# Fitting a nanobody to an Oscillospiraceae methyltransferase

The target is a methyltransferase from Oscillospiraceae, possibly just one of its domains: MHEESRDKIFVELFFPAGEKIYEARLPLDLRIHEITLLLSKLMEEIVPGSYKARGPAVLCDRKSGSIFSGVKTPRELGWKNGIQLLLL

The starting binder is a 124-residue nanobody: QVQLVESGGGSVQAGGSLRLSCAASGSISDDYTMAWFRQAPGKGREGVAVIGILILYNDAVKGRFTISQDNAKNTLYLQMNSLKPEDTAMYYCAASKGGSPLELFLNADGVDYWGQGTQVTVSS

Folding the sequences together gives this model.
């Protein structure tokens, strides 16, 4: 349980290649494409080869399956603490 | 320069709770990864919890301990619930600038600043 922050948001990140859910603290004002790249690099450390030889990772709403617009920020998208994300 | 000072340690019976605090002096920025480590007698230091982009826990404490950080970013916390005798150790606050959460969690070599430690003793 985490206090609400002016510049950060806490999310649940499902990473199918690792078959695990991670807790992450993400910048509210960073664009989705930047966050996606950051997360894919971190997940590559955990599961080597998960993104190295593929095209760009994709960040989705886990509940709906919808892909987030890469040019938007979590703040603009209205993300709230505990949002469930899927990193493909 | 960063100085880290832990507090909140003590003796508690198994099943009890403690909350550790780590007050930071000097400049701490958003690009620091913060962590708790612990060291039992005769053992090496091991990562307990890390908070950076990822929040990671040692499997031995997952579900029982919670790492958190104040919005002002000068104070790191470790809420320790359902304490076991195996949790007895000296607990250290740690900070690493620019370090990966996973790399920091796995070994102490990436730590830039250490606190002095606070003792946690859990009796059965």
């Amino acid at each position: 349980m985490h206090e609400e922050s002016r510049d950060k948001i806490f999310v649940e990140l499902f990473f199918p290649a690792g078959e695990k859910i991670y807790e992450a603290r993400l910048p509210l004002d960073l664009r989705i494409h930047e966050i996606t790249l950051l997360l894919s690099k971190l997940m590559e450390e955990i599961v080597p080869g998960s993104y190295k030889a593929r095209g760009p990772a994709v960040l989705c709403d886990r509940k709906s399956g919808s892909i987030f617009s890469g040019v938007k920020t979590p703040r603009e998208l209205g993300w709230k603490n505990g949002i469930q994300l899927l990193l493909l | 320069q960063v100085q880290l000072v832990e507090s909140g340690g003590g003796s508690v019976q198994a099943g009890g709770s403690l909350r550790l605090s780590c007050a930071a002096s000097g400049s701490i920025s958003d690009d620091y990864t913060m962590a708790w480590f612990r060291q039992a007698p005769g053992k090496g230091r091991e990562g307990v919890a890390v908070i950076g982009i990822l929040i990671l826990y040692n499997d031995a404490v997952k579900g029982r301990f919670t790492i958190s950080q104040d919005n002002a970013k000068n104070t790191l916390y470790l809420q320790m619930n359902s304490l076991k005798p195996e949790d007895t150790a000296m607990y250290y606050c740690a900070a690493s600038k620019g370090g990966s959460p996973l790399e920091l969690f796995l070994n102490a070599d990436g730590v830039d600043y250490w606190g002095q430690g606070t003792q946690v003793t859990v009796s059965s």

The site on the target includes a strand running through Tyr22, Glu23, Ala24 and Arg25, and a helical surface bearing Leu38, Leu42, Met43, Glu45 and Ile46. The target's Asp7, Lys8 and Phe10 also lie at the site.

Residues are numbered sequentially along each chain, not by an antibody scheme, and every substitution is in the binder. All structures and outcomes here are computed predictions, plausible but unchecked by experiment.

## CDR2 and its surroundings

What does L54G do to the starting design, whose Leu54 rests against the target's Leu42 and Met43? It gives a much poorer predicted binder, which the model cannot place reliably. Glycine removes the hydrophobic side chain and loosens the backbone, and either effect could unsettle CDR2. The starting design remains the best design so far.

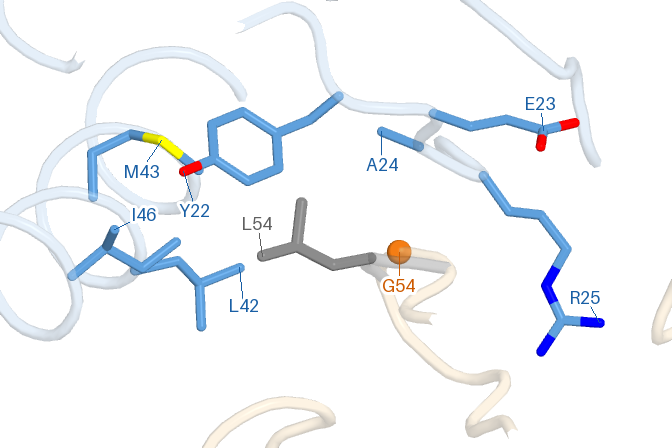
L54G overlaid on the earlier pose near the target's Leu42 and Met43, with the old side chain gray, the new one orange and target residues blue. Only one of the repeated predictions is pictured each time, with dashes for its possible hydrogen bonds; the text counts only contacts that most of the models share.

The binder's Ile53 lies against the target's Leu38 and Leu42 and forms a backbone-to-backbone hydrogen bond with Arg25. What happens when I53D joins L54F, which replaces the leucine touching Leu42 and Met43? This too is a far poorer predicted binder, with no dependable pose. A carboxylate among leucines is probably costly, and the phenyl ring may not fit, but this round cannot separate the two.

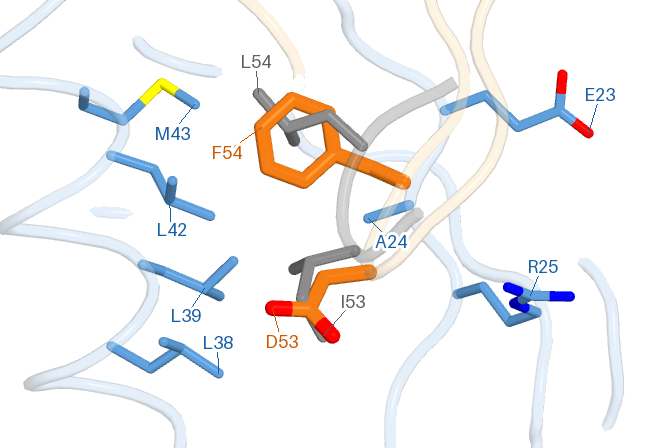
I53D and L54F overlaid on the earlier pose, with the target's Arg25, Leu38, Leu42 and Met43.

How does L56W fare, given that the binder's Leu56 leans on the target's Tyr22? The variant is a poorer predicted binder. Trp56 holds no consistent contact with the target, so its large, rigid ring presumably cannot settle where leucine does.

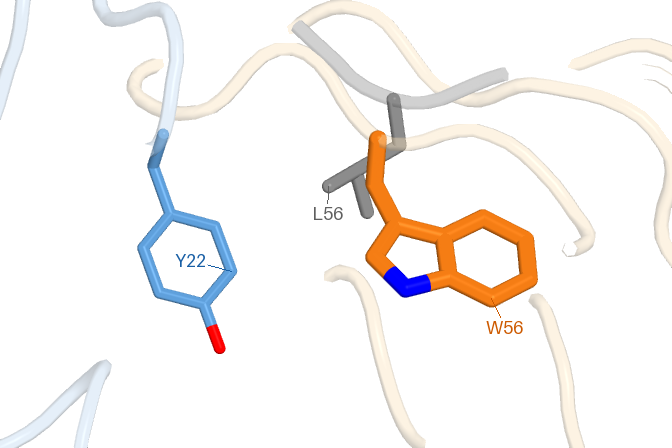
L56W beside the target's Tyr22.

What if I53K alone replaces the isoleucine that touches the target's Leu38 and Leu42? The result is a much poorer predicted binder whose placement is uncertain. Lysine has a long hydrocarbon stem, but its charged tip needs water or a polar partner, which this leucine patch is unlikely to offer.

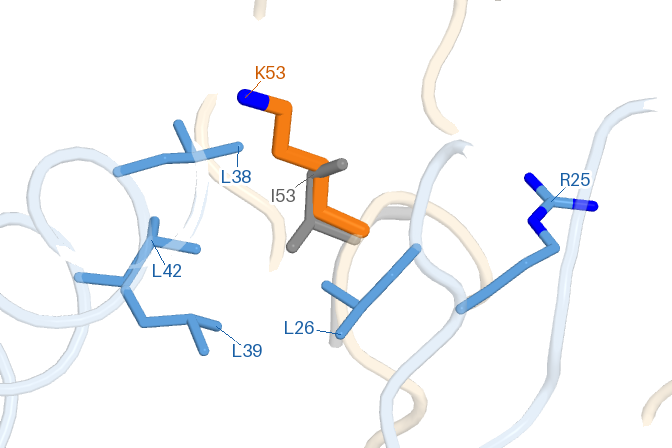
I53K overlaid on the earlier pose, near the target's Arg25, Leu38 and Leu42.

And what of I53A, at the same position against the two target leucines? It is a poorer predicted binder, though the drop is smaller than with lysine. Ala53 keeps the backbone bond to the target's Arg25 but no longer reaches either leucine. The binder's Ile51 gains contact with the target's Phe10, and its Leu54 and Ile55 with Ala24, apparently without making up for the lost packing.

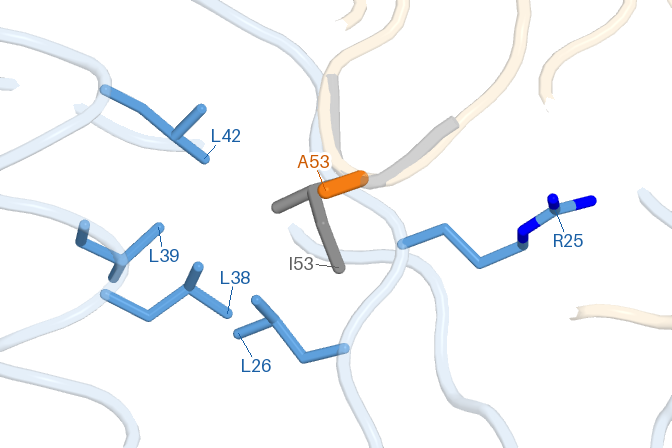
I53A with the target's Arg25, Leu38 and Leu42.

In CDR1, the binder's Asp30 sits near a like charge, the target's Asp7, while in CDR2 Gly52 only grazes the target's Arg25. What comes of pairing D30N with G52Y? Together they make a far poorer predicted binder that finds no reliable pose. Neutralizing Asp30 should ease repulsion, so crowding by the tyrosine is a reasonable suspect, although neither substitution is tested alone.

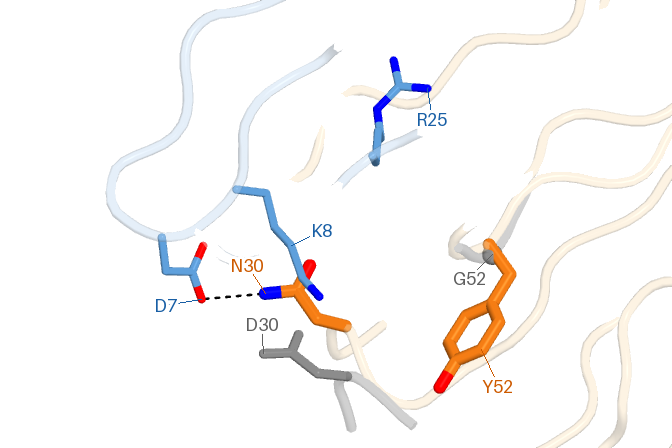
D30N and G52Y with the target's Asp7, Lys8 and Arg25.

## CDR2, CDR3 and the target helix

The binder's Ser100 hydrogen-bonds to the target's Glu45. What follows when S100T is combined with G52H, at the glycine that brushes Arg25? The pair yields a poorer predicted binder. Yet Thr100 keeps the bond and adds packing against Glu45, and His52 makes a backbone hydrogen bond to Arg25. The contacts do not explain the decline, and the starting design still stands.

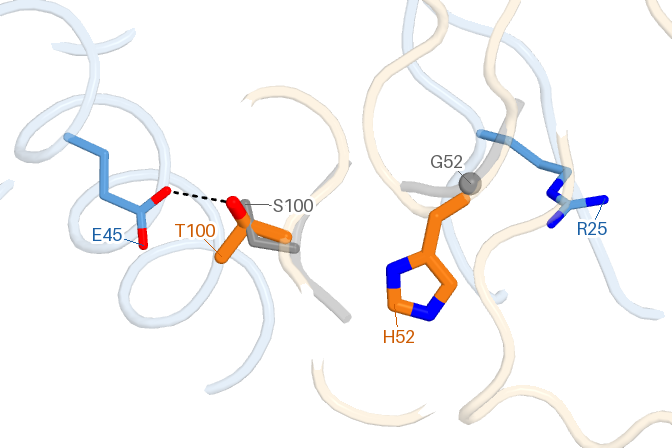
G52H and S100T with the target's Arg25 and Glu45.

What is the effect of L102Y, where the CDR3 leucine lies against the target's Glu45 and Ile46? This is a better predicted binder, and it becomes the best design so far. Tyr102 touches the same two residues. Its broad ring may cover them more fully, with a hydroxyl suited to a partly polar surface. The gain comes even though the binder's Lys62 now approaches a like charge, the target's Lys20.

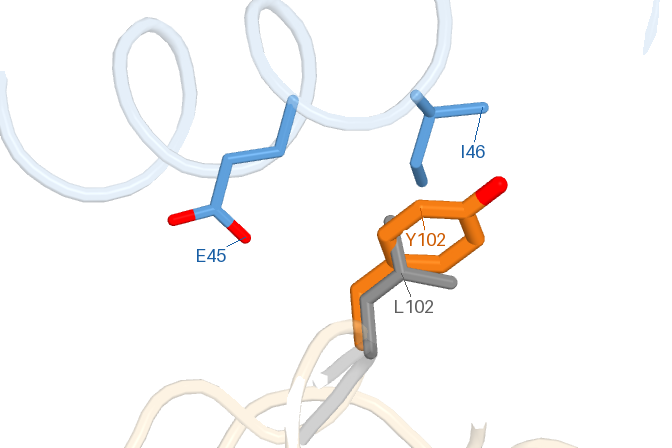
L102Y against the target's Glu45 and Ile46.

In this new design, the binder's Ile53 touches the target's Leu42 and bonds to Arg25, Ser100 bonds to Glu45, and Tyr102 covers Glu45 and Ile46. How do I53G, S100W and Y102R perform together? They produce a much poorer predicted binder, with no trustworthy pose. Stripping the side chain from position 53 and the hydroxyl from position 100 could both hurt, but blame cannot be assigned among the three.

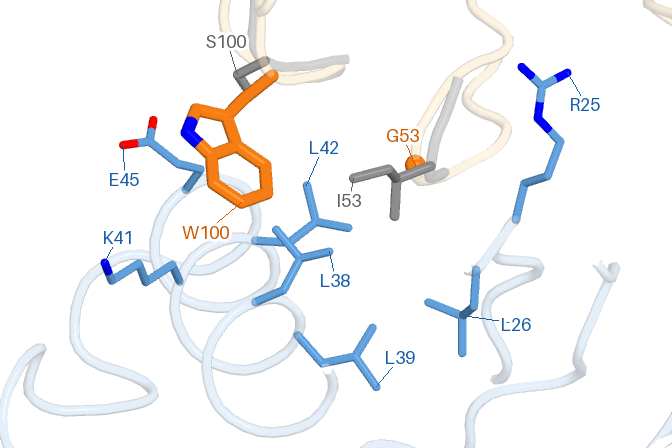
I53G and S100W with the target's Arg25, Leu42 and Glu45.

The binder's Leu54 meets the target's Leu42 and Met43, while Ile55 touches Phe10 and Glu23 and pairs with the Glu23 backbone. What do L54P and I55L do here? Again the variant is a far poorer predicted binder and cannot be placed with confidence. Proline restricts the backbone, and leucine favors extended strands less than isoleucine does, so either might disturb the pairing.

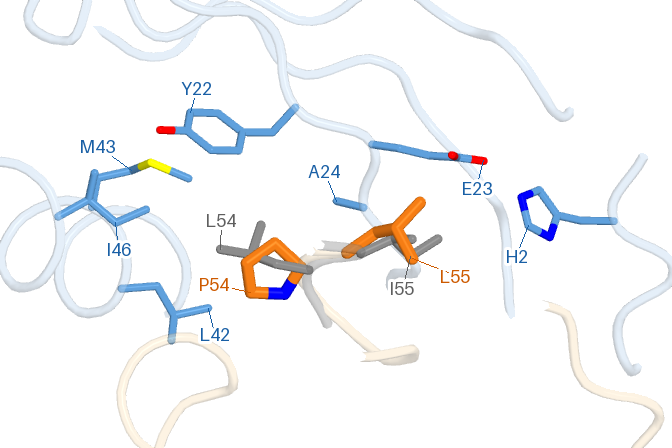
L54P and I55L overlaid on the earlier pose, with the target's Glu23, Leu42 and Met43.

What does Y102R do by itself, replacing the ring that covers the target's Glu45 and Ile46? It leaves a poorer predicted binder, so Tyr102 stays. Arg102 still touches both residues and hydrogen-bonds to the backbone of Glu45, but shows no salt bridge with its side chain. A flexible, charged residue probably covers this spot less well than a ring.

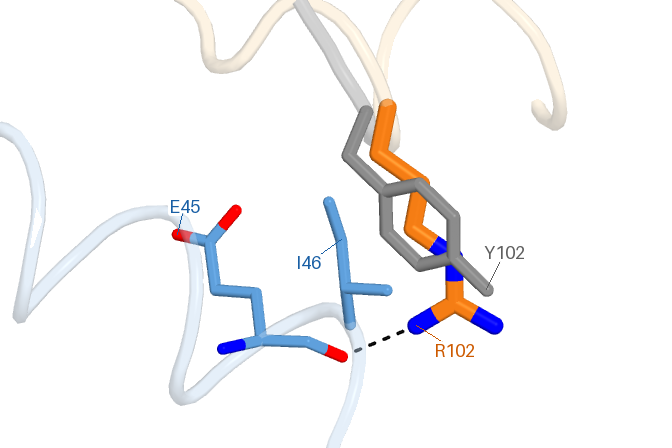
Y102R with the target's Glu45 and Ile46.

## Around the target's Asp7, Arg25 and Glu45

The binder's Gly52 makes only glancing contact with the target's Arg25. How does G52W compare? It is a much poorer predicted binder, lacking any settled pose. Since the histidine and tyrosine variants also fare worse, albeit with other substitutions present, this position may have little room for a ring or may need glycine's backbone freedom.

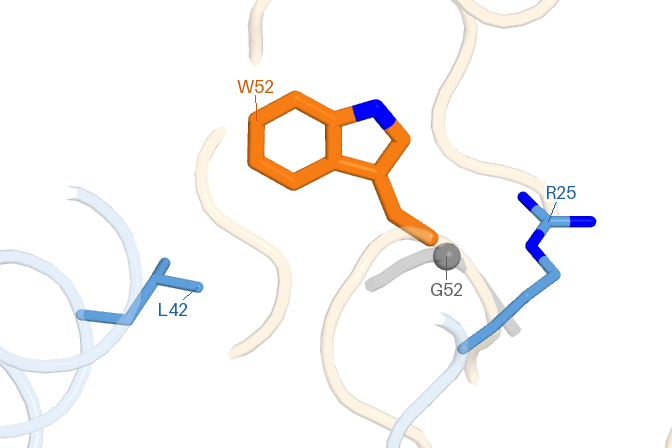
G52W near the target's Arg25 and Leu42.

What happens when D30K reverses the charge lying near the target's Asp7? A far poorer predicted binder results. Lys30 forms no lasting contact with the target, and the binder's Lys62 is no longer close to the target's Lys20. These contacts do not account for so large a drop, though repulsion from the target's Lys8 is one possibility.

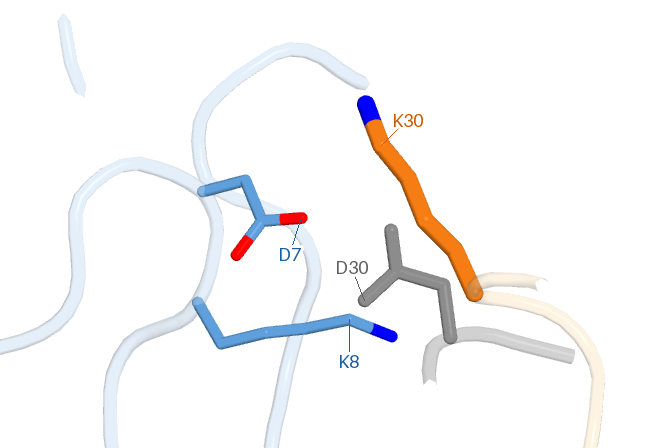
D30K with the target's Asp7 and Lys8.

How do D30E, I53N and L54I fare, replacing the acid near the target's Asp7, the isoleucine on Leu42 and the leucine on Leu42 and Met43? The combination is a much poorer predicted binder, and its pose is unreliable. Glutamate preserves the like charge, asparagine brings a polar group to a hydrophobic patch, and isoleucine shifts the branch point at position 54. Any of these could contribute.

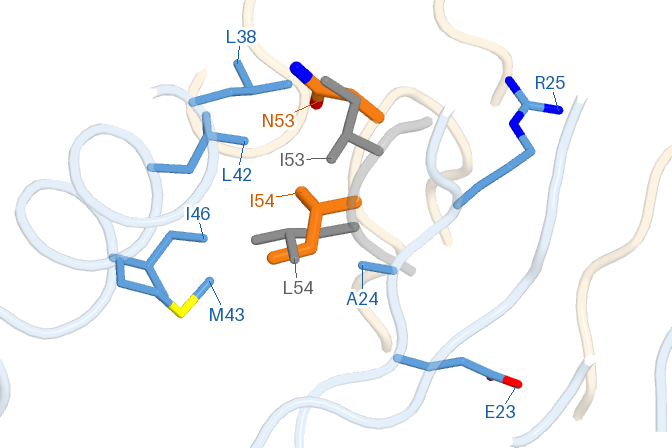
I53N and L54I with the target's Arg25, Leu38, Leu42 and Met43.

The binder's Asp30 and Glu103 each sit near a target acid, Asp7 and Glu45 respectively, while Leu104 has no regular target contact. What is the result of D30S, E103S and L104V? The trio is a better predicted binder and takes over as the best design so far.

Ser30 lightly touches the target's Asp7, Lys8 and Arg25, Ser103 hydrogen-bonds to Glu45, and Val104 stays out of steady contact. The binder's Asp31 also gains a salt bridge to the target's Lys8, and Ile51 meets Phe10. Relief of two repulsions is a likely explanation, but no single substitution can take the credit.

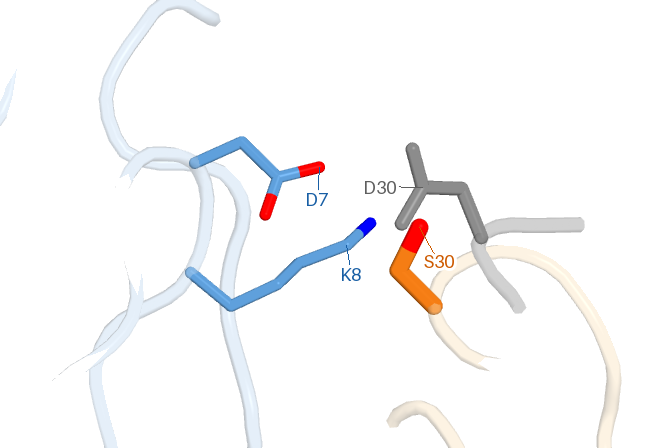
D30S with the target's Asp7 and Lys8.

The binder's Ile53 touches the target's Leu42 and pairs with Arg25, whereas Phe105 makes no persistent target contact. What do I53V and F105L bring? They give a better predicted binder, and both are kept. Val53 retains the backbone bond and reaches Leu38 as well as Leu42, although the bond from the binder's Ser103 to Glu45 is lost. Valine may seat more snugly while remaining branched and hydrophobic. Leu105, still without steady contact, could instead act through the shape of CDR3.

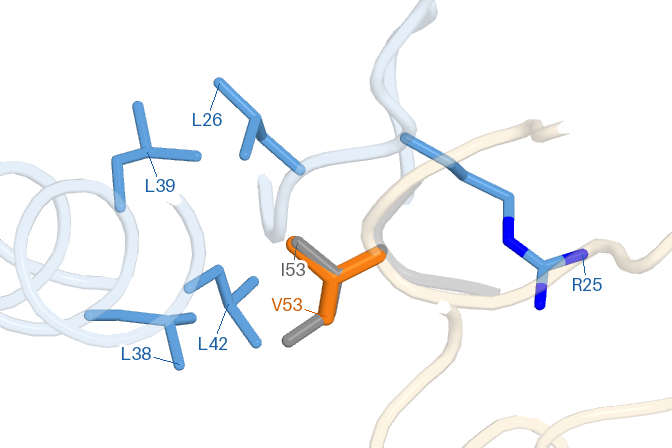
I53V with the target's Arg25, Leu38 and Leu42.

## The whole interface

The best design overall carries D30S, I53V, L102Y, E103S, L104V and F105L. It is a far better predicted binder than the starting design, and its interface is modelled with confidence.

Its sequence is: QVQLVESGGGSVQAGGSLRLSCAASGSISSDYTMAWFRQAPGKGREGVAVIGVLILYNDAVKGRFTISQDNAKNTLYLQMNSLKPEDTAMYYCAASKGGSPYSVLLNADGVDYWGQGTQVTVSS

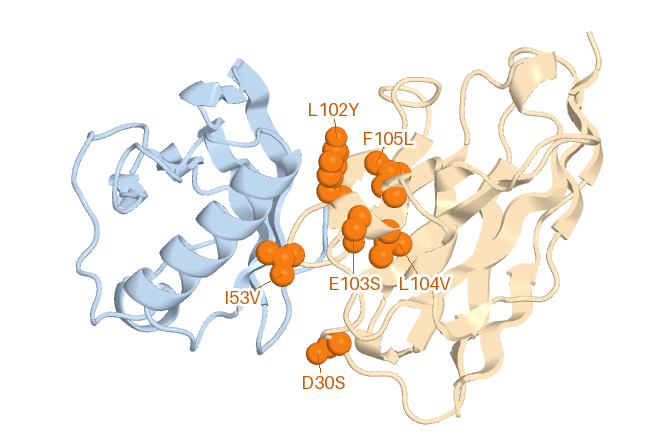
The final complex, with the target pale blue, the binder pale orange and side chains that differ from the start as orange spheres.

The predictions favor a hydrophobic CDR2 paired with the target's strand, with backbone bonds from binder position 53 to Arg25 and from 55 to Glu23. At 53, they favor valine or isoleucine against the target's Leu38 and Leu42. The favored design also keeps Leu54 on the target's Leu42 and Met43, Ile55 on Phe10, Glu23 and Ala24, Leu56 on Tyr22, and Ile51 on Phe10.

Around this core, the predictions prefer tyrosine at binder position 102 over the target's Glu45 and Ile46, with Ser100 bonding to Glu45. Small neutral serines at 30 and 103 accompany an improvement, though they are only tested as part of a group. The backbone of the binder's Ser30 and its framework Gln69 both bond to the target's Arg25, and Asp31 pairs with Lys8. Two like-charge approaches remain untested: the binder's Lys62 near the target's Lys20, and its Asp70 near Glu3.

The predictions disfavor a bulky ring at binder position 52, lysine or alanine at 53, glycine at 54 and tryptophan at 56. They also disfavor lysine at 30 and arginine at 102, even though each has a target acid nearby.